Researcher: The target is an ASCH domain-containing protein from Streptomyces: MKALTVHQPWADAIAYGGKRIENRSWTPPAAAVGSTILIHAGKTFDPTARFVITDWKALDNWPDARGAIIATAVLAGHHRADGCCAPWGDARGHHWQLTDVQPLTEPVPCRGAQRLWTPGVAVQAIRTA

The starting binder is a nanobody: QVQLQESGGGLVQAGSSLRLACAATGSISSFKAIGWYRQAPGKQRGMVAIIKNDGRTDYADSVKGRFTISRDNAKNTVYLQMNSLKPEDTATYYCHAYLLEEDGPGGDSPQYWGQGTQVTVSS

How does it sit on the target?

Modeller: Numbering sequentially along each chain, without an antibody scheme, there are two main patches. In CDR3, binder E102 and D103 engage target R24, S25 and W26, while residues 106 to 109 hydrogen-bond to target A113, H7, K43 and T44. CDR2 lies against target P47, T48, R50 and F51. These structures and all the binding effects that follow are computed, not measured, however believable they seem.

Researcher: What do the binder substitutions I50V and R56I in CDR2 and G106V in CDR3 do?

Modeller: Predicted binding is greatly reduced. The shorter V50 keeps target F51 but no longer reaches P47, while I56 rests against F51 as the arginine did. V106 trades glycine's backbone hydrogen bond to target A113 for contact with Q114. A branched side chain may restrict the loop, but the three effects cannot be separated.

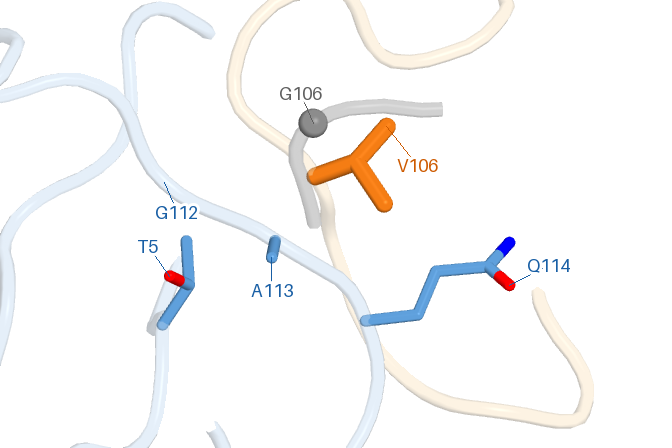
G106V near target G112, A113 and Q114, with the old side chain gray, the new one orange and target residues blue. These views use one predicted model apiece and draw its polar contacts as dashes; the text goes by what most predictions agree on, which may be fewer bonds.

Researcher: What about D103Q and S109T in CDR3?

Modeller: The modelled interaction gets weaker. Binder D103 forms a salt bridge with target R24 and hydrogen bonds to W26, Q114 and R115, whereas the longer, neutral glutamine finds no lasting partner. T109 also loses the serine's backbone hydrogen bonds to target H7 and T44. Either loss could matter.

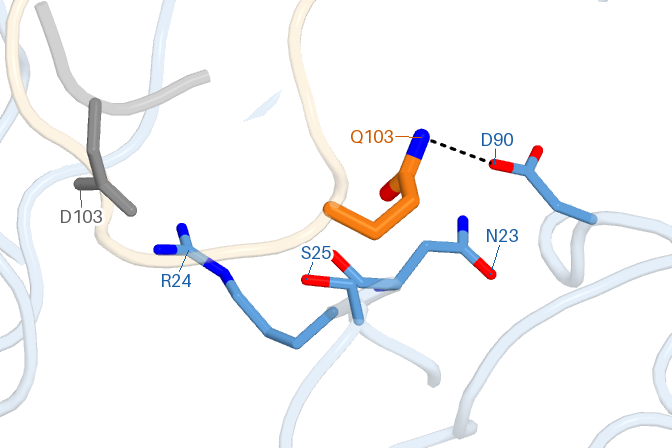
D103Q near target N23, R24 and S25, with the old binder laid onto the new pose.

Researcher: And K32D in CDR1, with R56S and D58A in CDR2?

Modeller: Predicted binding is improved, and this candidate becomes the incumbent, the design later substitutions build on. Binder K32's salt bridge to target D46 disappears, as does binder D58's to target R50. S56 and A58 still touch target F51, and both A58 and framework M47 now reach target W56. Smaller side chains may let this face settle against the aromatic rings, though no single substitution can take the credit.

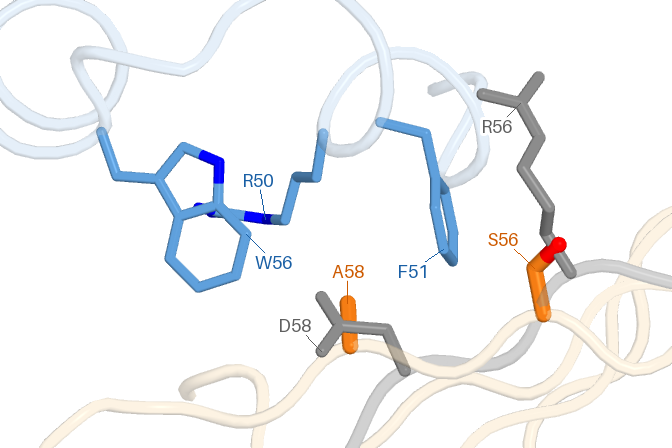
D58A and R56S beside target R50, F51 and W56.

Researcher: How does the incumbent respond to A58T and D103T?

Modeller: The predicted effect is strongly negative. The candidate has no reliable placement, so its contacts cannot be read. Threonine might crowd target F51 and W56 where binder A58 sits, and it lacks the charge that D103 offers target R24.

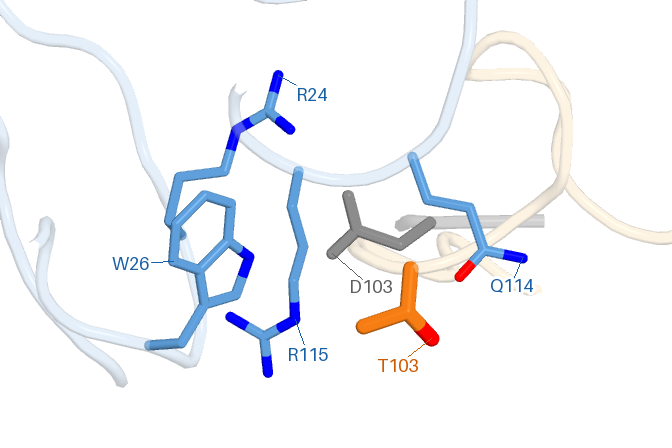
D103T with target R24, W26, Q114 and R115.

Researcher: What happens with A33S, T57S and D103I, one in each CDR?

Modeller: They are expected to reduce affinity sharply, and the binding geometry becomes uncertain. Binder A33 and T57 only graze the target in the incumbent. That makes D103I the likeliest cause, since isoleucine's hydrocarbon side chain can form neither salt bridges nor hydrogen bonds.

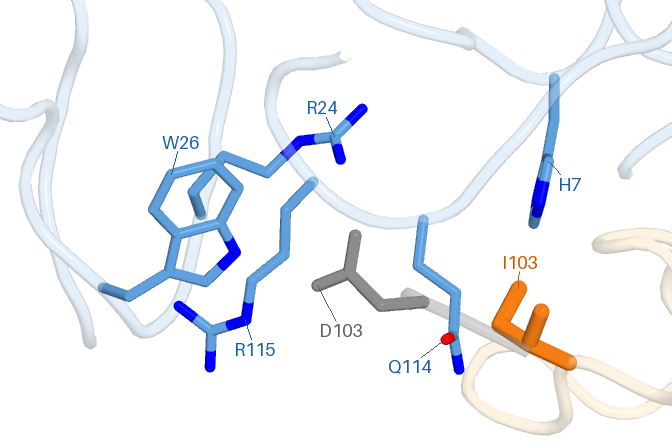
D103I laid onto the earlier design's pose, near target R24, W26 and R115.

Researcher: What about Y59D in CDR2 with E102N in CDR3?

Modeller: The modelled interaction gets much weaker. Binder E102 lies against target R24 and hydrogen-bonds to S25 and W26, while N102 only brushes target Q114. Neighbouring binder D103 loses its hydrogen bonds to target W26 and R115. Position 59 stays at the edge of target W56, but replacing its ring with a charge could do harm that contacts don't show.

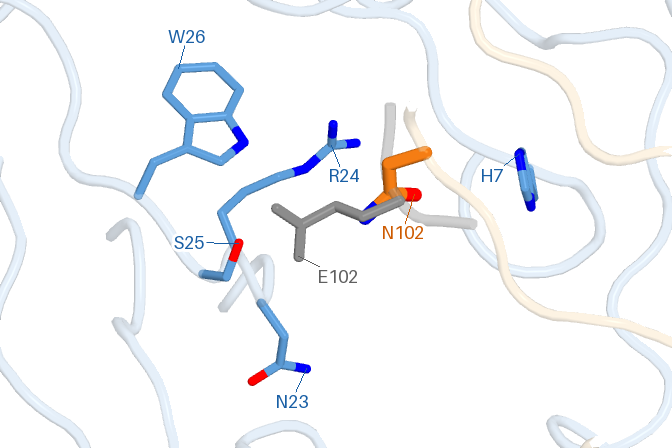
E102N beside target R24, S25 and W26.

Researcher: And I50V, D103E and G106V together?

Modeller: Predicted binding is reduced. E103 keeps the negative charge but pairs with target R115 instead of R24 and loses the hydrogen bond to W26, suggesting that length matters too. V50 again misses target P47, and V106 touches target G112 instead of bonding to A113.

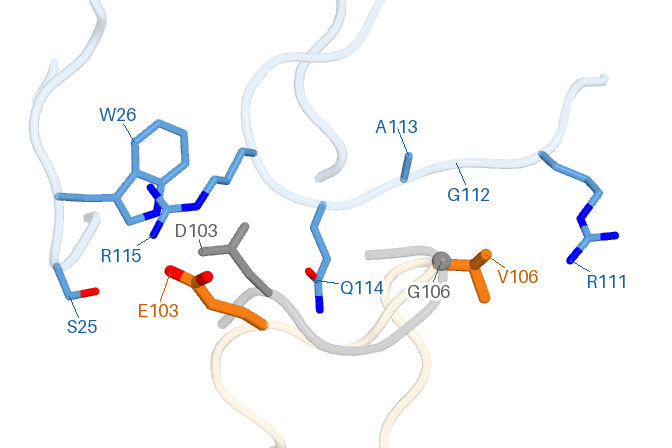
D103E and G106V near target W26, G112, A113 and R115.

Researcher: What comes of H96L, G106D and S109N, all in CDR3?

Modeller: The predicted effect is negative. Binder position 96 has little contact either way. D106 shifts from target A113 to R111 and G112, and N109 touches target T44 without the serine's backbone hydrogen bond. Binder Y98 also loses its packing with target T44 and its hydrogen bond to D46. The larger residues at 106 and 109 may displace the loop.

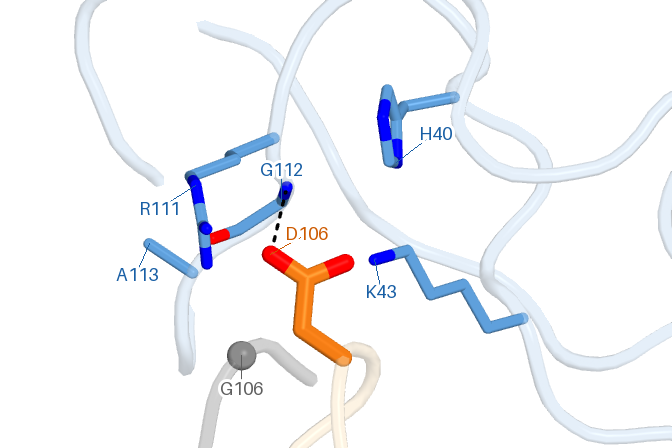
G106D beside target R111, G112 and A113.

Researcher: How about E102R and Q111E in the same loop?

Modeller: Predicted binding is essentially unchanged, so the incumbent stays. R102 leaves target R24, S25 and W26, but lies against N23 and forms a salt bridge with target D90. That new partner may compensate for the charge reversal. Binder position 111 remains peripheral.

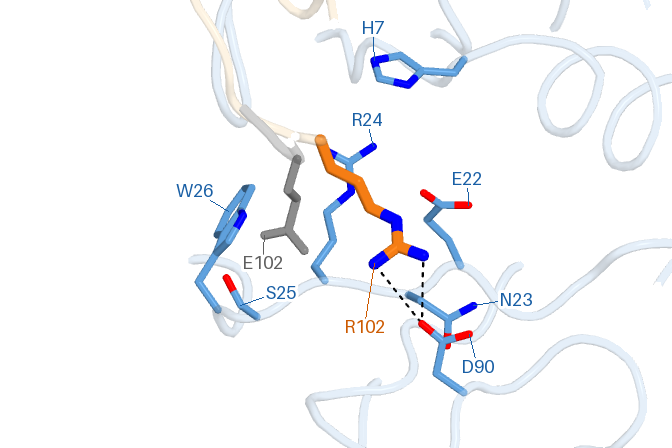
E102R with target N23, R24, S25, W26 and D90.

Researcher: What do K52G in CDR2 and G104S in CDR3 do?

Modeller: They are expected to reduce affinity. Glycine removes the long lysine side chain that rests against target F51, plausibly leaving the ring less covered. S104 has only glancing contacts, but nearby binder D103 and G106 lose hydrogen bonds to the backbone of target R115 and A113, so either site could be responsible.

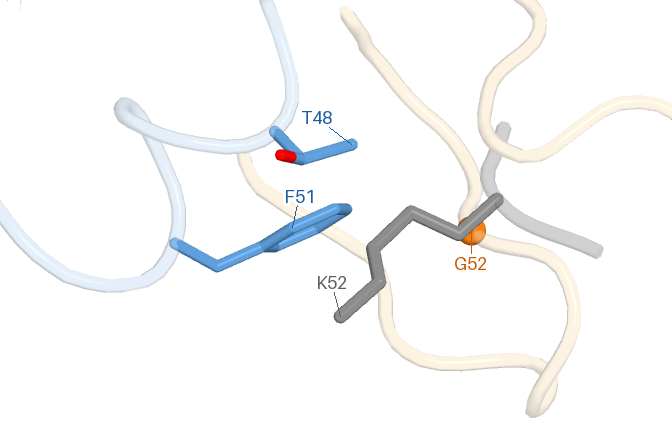
K52G beside target T48 and F51.

Researcher: And A33E, E102K and S109Q?

Modeller: Predicted binding is greatly reduced, with no dependable pose to inspect. Arginine was tolerated at 102, so positive charge alone is a poor explanation. Binder A33 sits near target P47 and T48, and binder S109 bonds to target T44 through its backbone. Larger residues may fit these places badly.

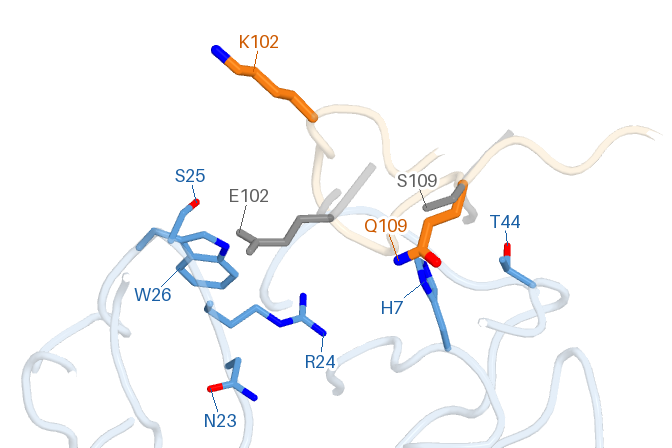
E102K and S109Q laid onto the earlier design's pose, near target R24, W26 and T44.

Researcher: What about Y98I and D108E in CDR3?

Modeller: The modelled interaction gets stronger, making this the new incumbent. I98 gives up tyrosine's hydrogen bonds to target H7 and D46 but keeps contact with P47, a natural partner for a nonpolar side chain. E108 retains the aspartate's hydrogen bonds to target K43 and T44 and also reaches G42. Binder M47 now meets target P47, and binder L100 meets target D46. Closer packing may outweigh the lost bonds, but the credit belongs to the pair.

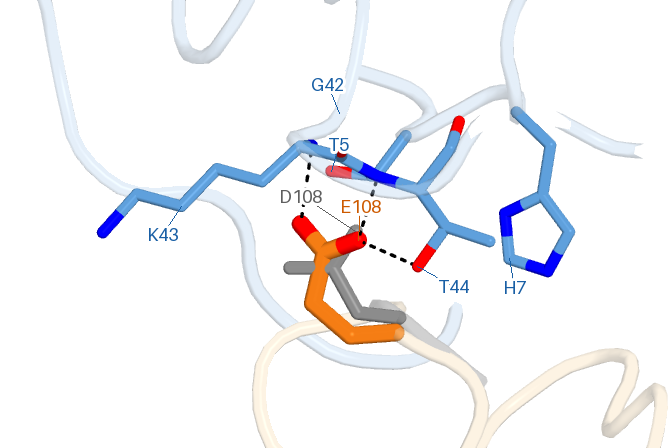
D108E beside target G42, K43 and T44.

Researcher: From there, what happens with I98Q, L100F and G104K in CDR3?

Modeller: The predicted effect is strongly negative, and the candidate cannot be placed with confidence. Glutamine would bring a polar group beside target P47, phenylalanine would add bulk at target D46, and lysine would add positive charge near target Q114. Any of these might disturb the fit.

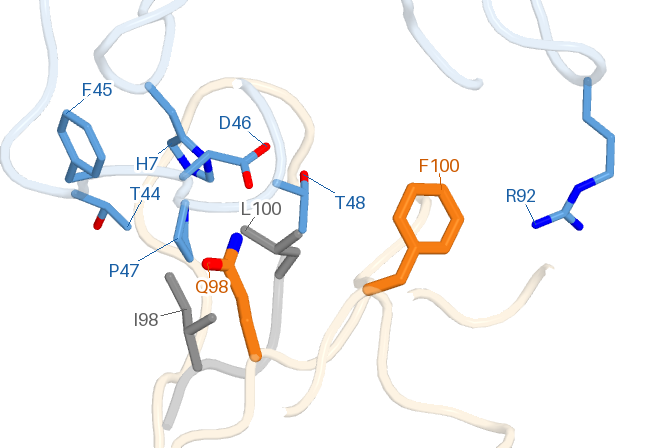
I98Q and L100F near target T44, D46 and P47.

Researcher: And Y59D, L100Q and E108M?

Modeller: Expected affinity falls steeply, again without a trustworthy pose. Methionine cannot reproduce the hydrogen bonds from binder E108's carboxylate to target K43 and T44, and Q100 replaces the leucine lying against target D46. Y59D has now appeared in two much weaker predictions, though never alone.

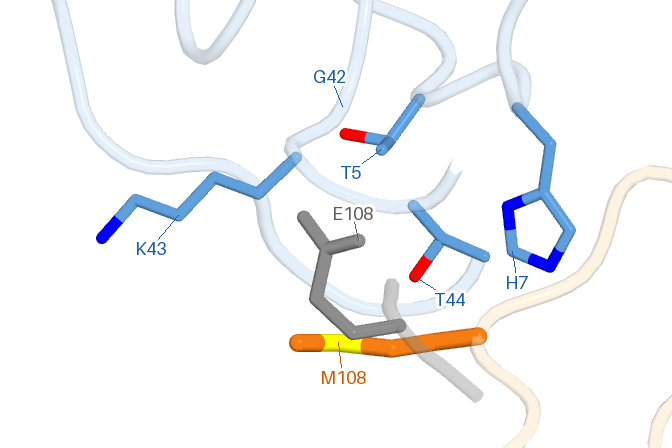
E108M laid onto the earlier design's pose, near target G42, K43 and T44.

Researcher: How do Y59F and G104Q fare?

Modeller: Predicted binding is about the same, and the incumbent is kept. F59 skims target W56 as tyrosine did, and Q104 has no steady partner. Binder D103 and G106 lose their hydrogen bonds to target R115 and A113, while binder P105 and S109 gain contacts with target Q114 and T44. These shifts may offset each other.

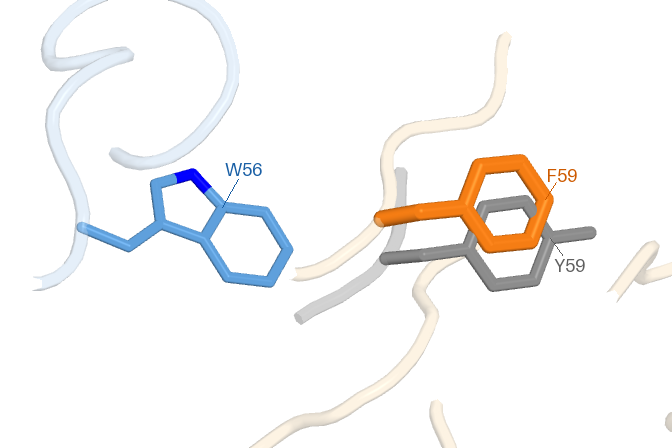
Y59F beside target W56.

Researcher: Which design is best overall?

Modeller: The one carrying K32D, R56S, D58A, Y98I and D108E, whose predicted binding is greatly improved over the start: QVQLQESGGGLVQAGSSLRLACAATGSISSFDAIGWYRQAPGKQRGMVAIIKNDGSTAYADSVKGRFTISRDNAKNTVYLQMNSLKPEDTATYYCHAILLEEDGPGGESPQYWGQGTQVTVSS

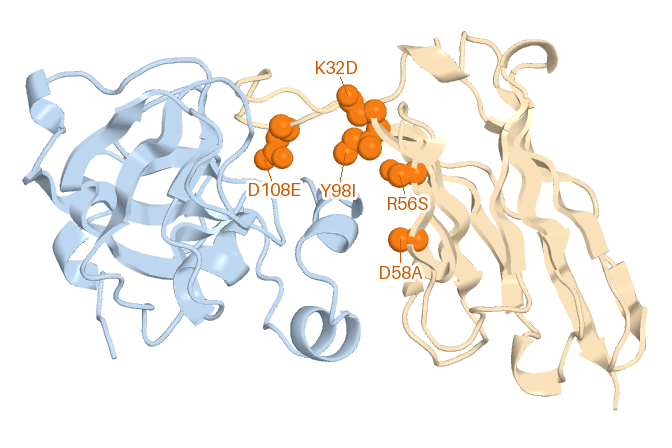
The whole final complex, with the target pale blue, the binder pale orange and side chains that differ from the start as orange spheres.

Researcher: What does this target want from a binder?

Modeller: The predictions favor nonpolar packing over target P47, F51 and W56, supplied by binder M47, I50, the long side chain of K52, small A58 and A60, and I98. The starting salt bridges to target D46 and R50 appear dispensable.

Along CDR3 they favor well-placed acids: aspartate at 103 for target R24 and W26, and glutamate at 108 for the backbone of target K43 and T44. Position 102 accepts glutamate or arginine, each with its own partners. Small G106, G107 and S109 let the binder's backbone approach target A113, H7 and T44.

The predictions argue against replacing binder D103, since every candidate that does so fares worse, even with glutamate. They also caution against shortening I50 or K52, enlarging 106 or 109, and putting aspartate at 59. Because the substitutions come in groups, each of these preferences remains an inference.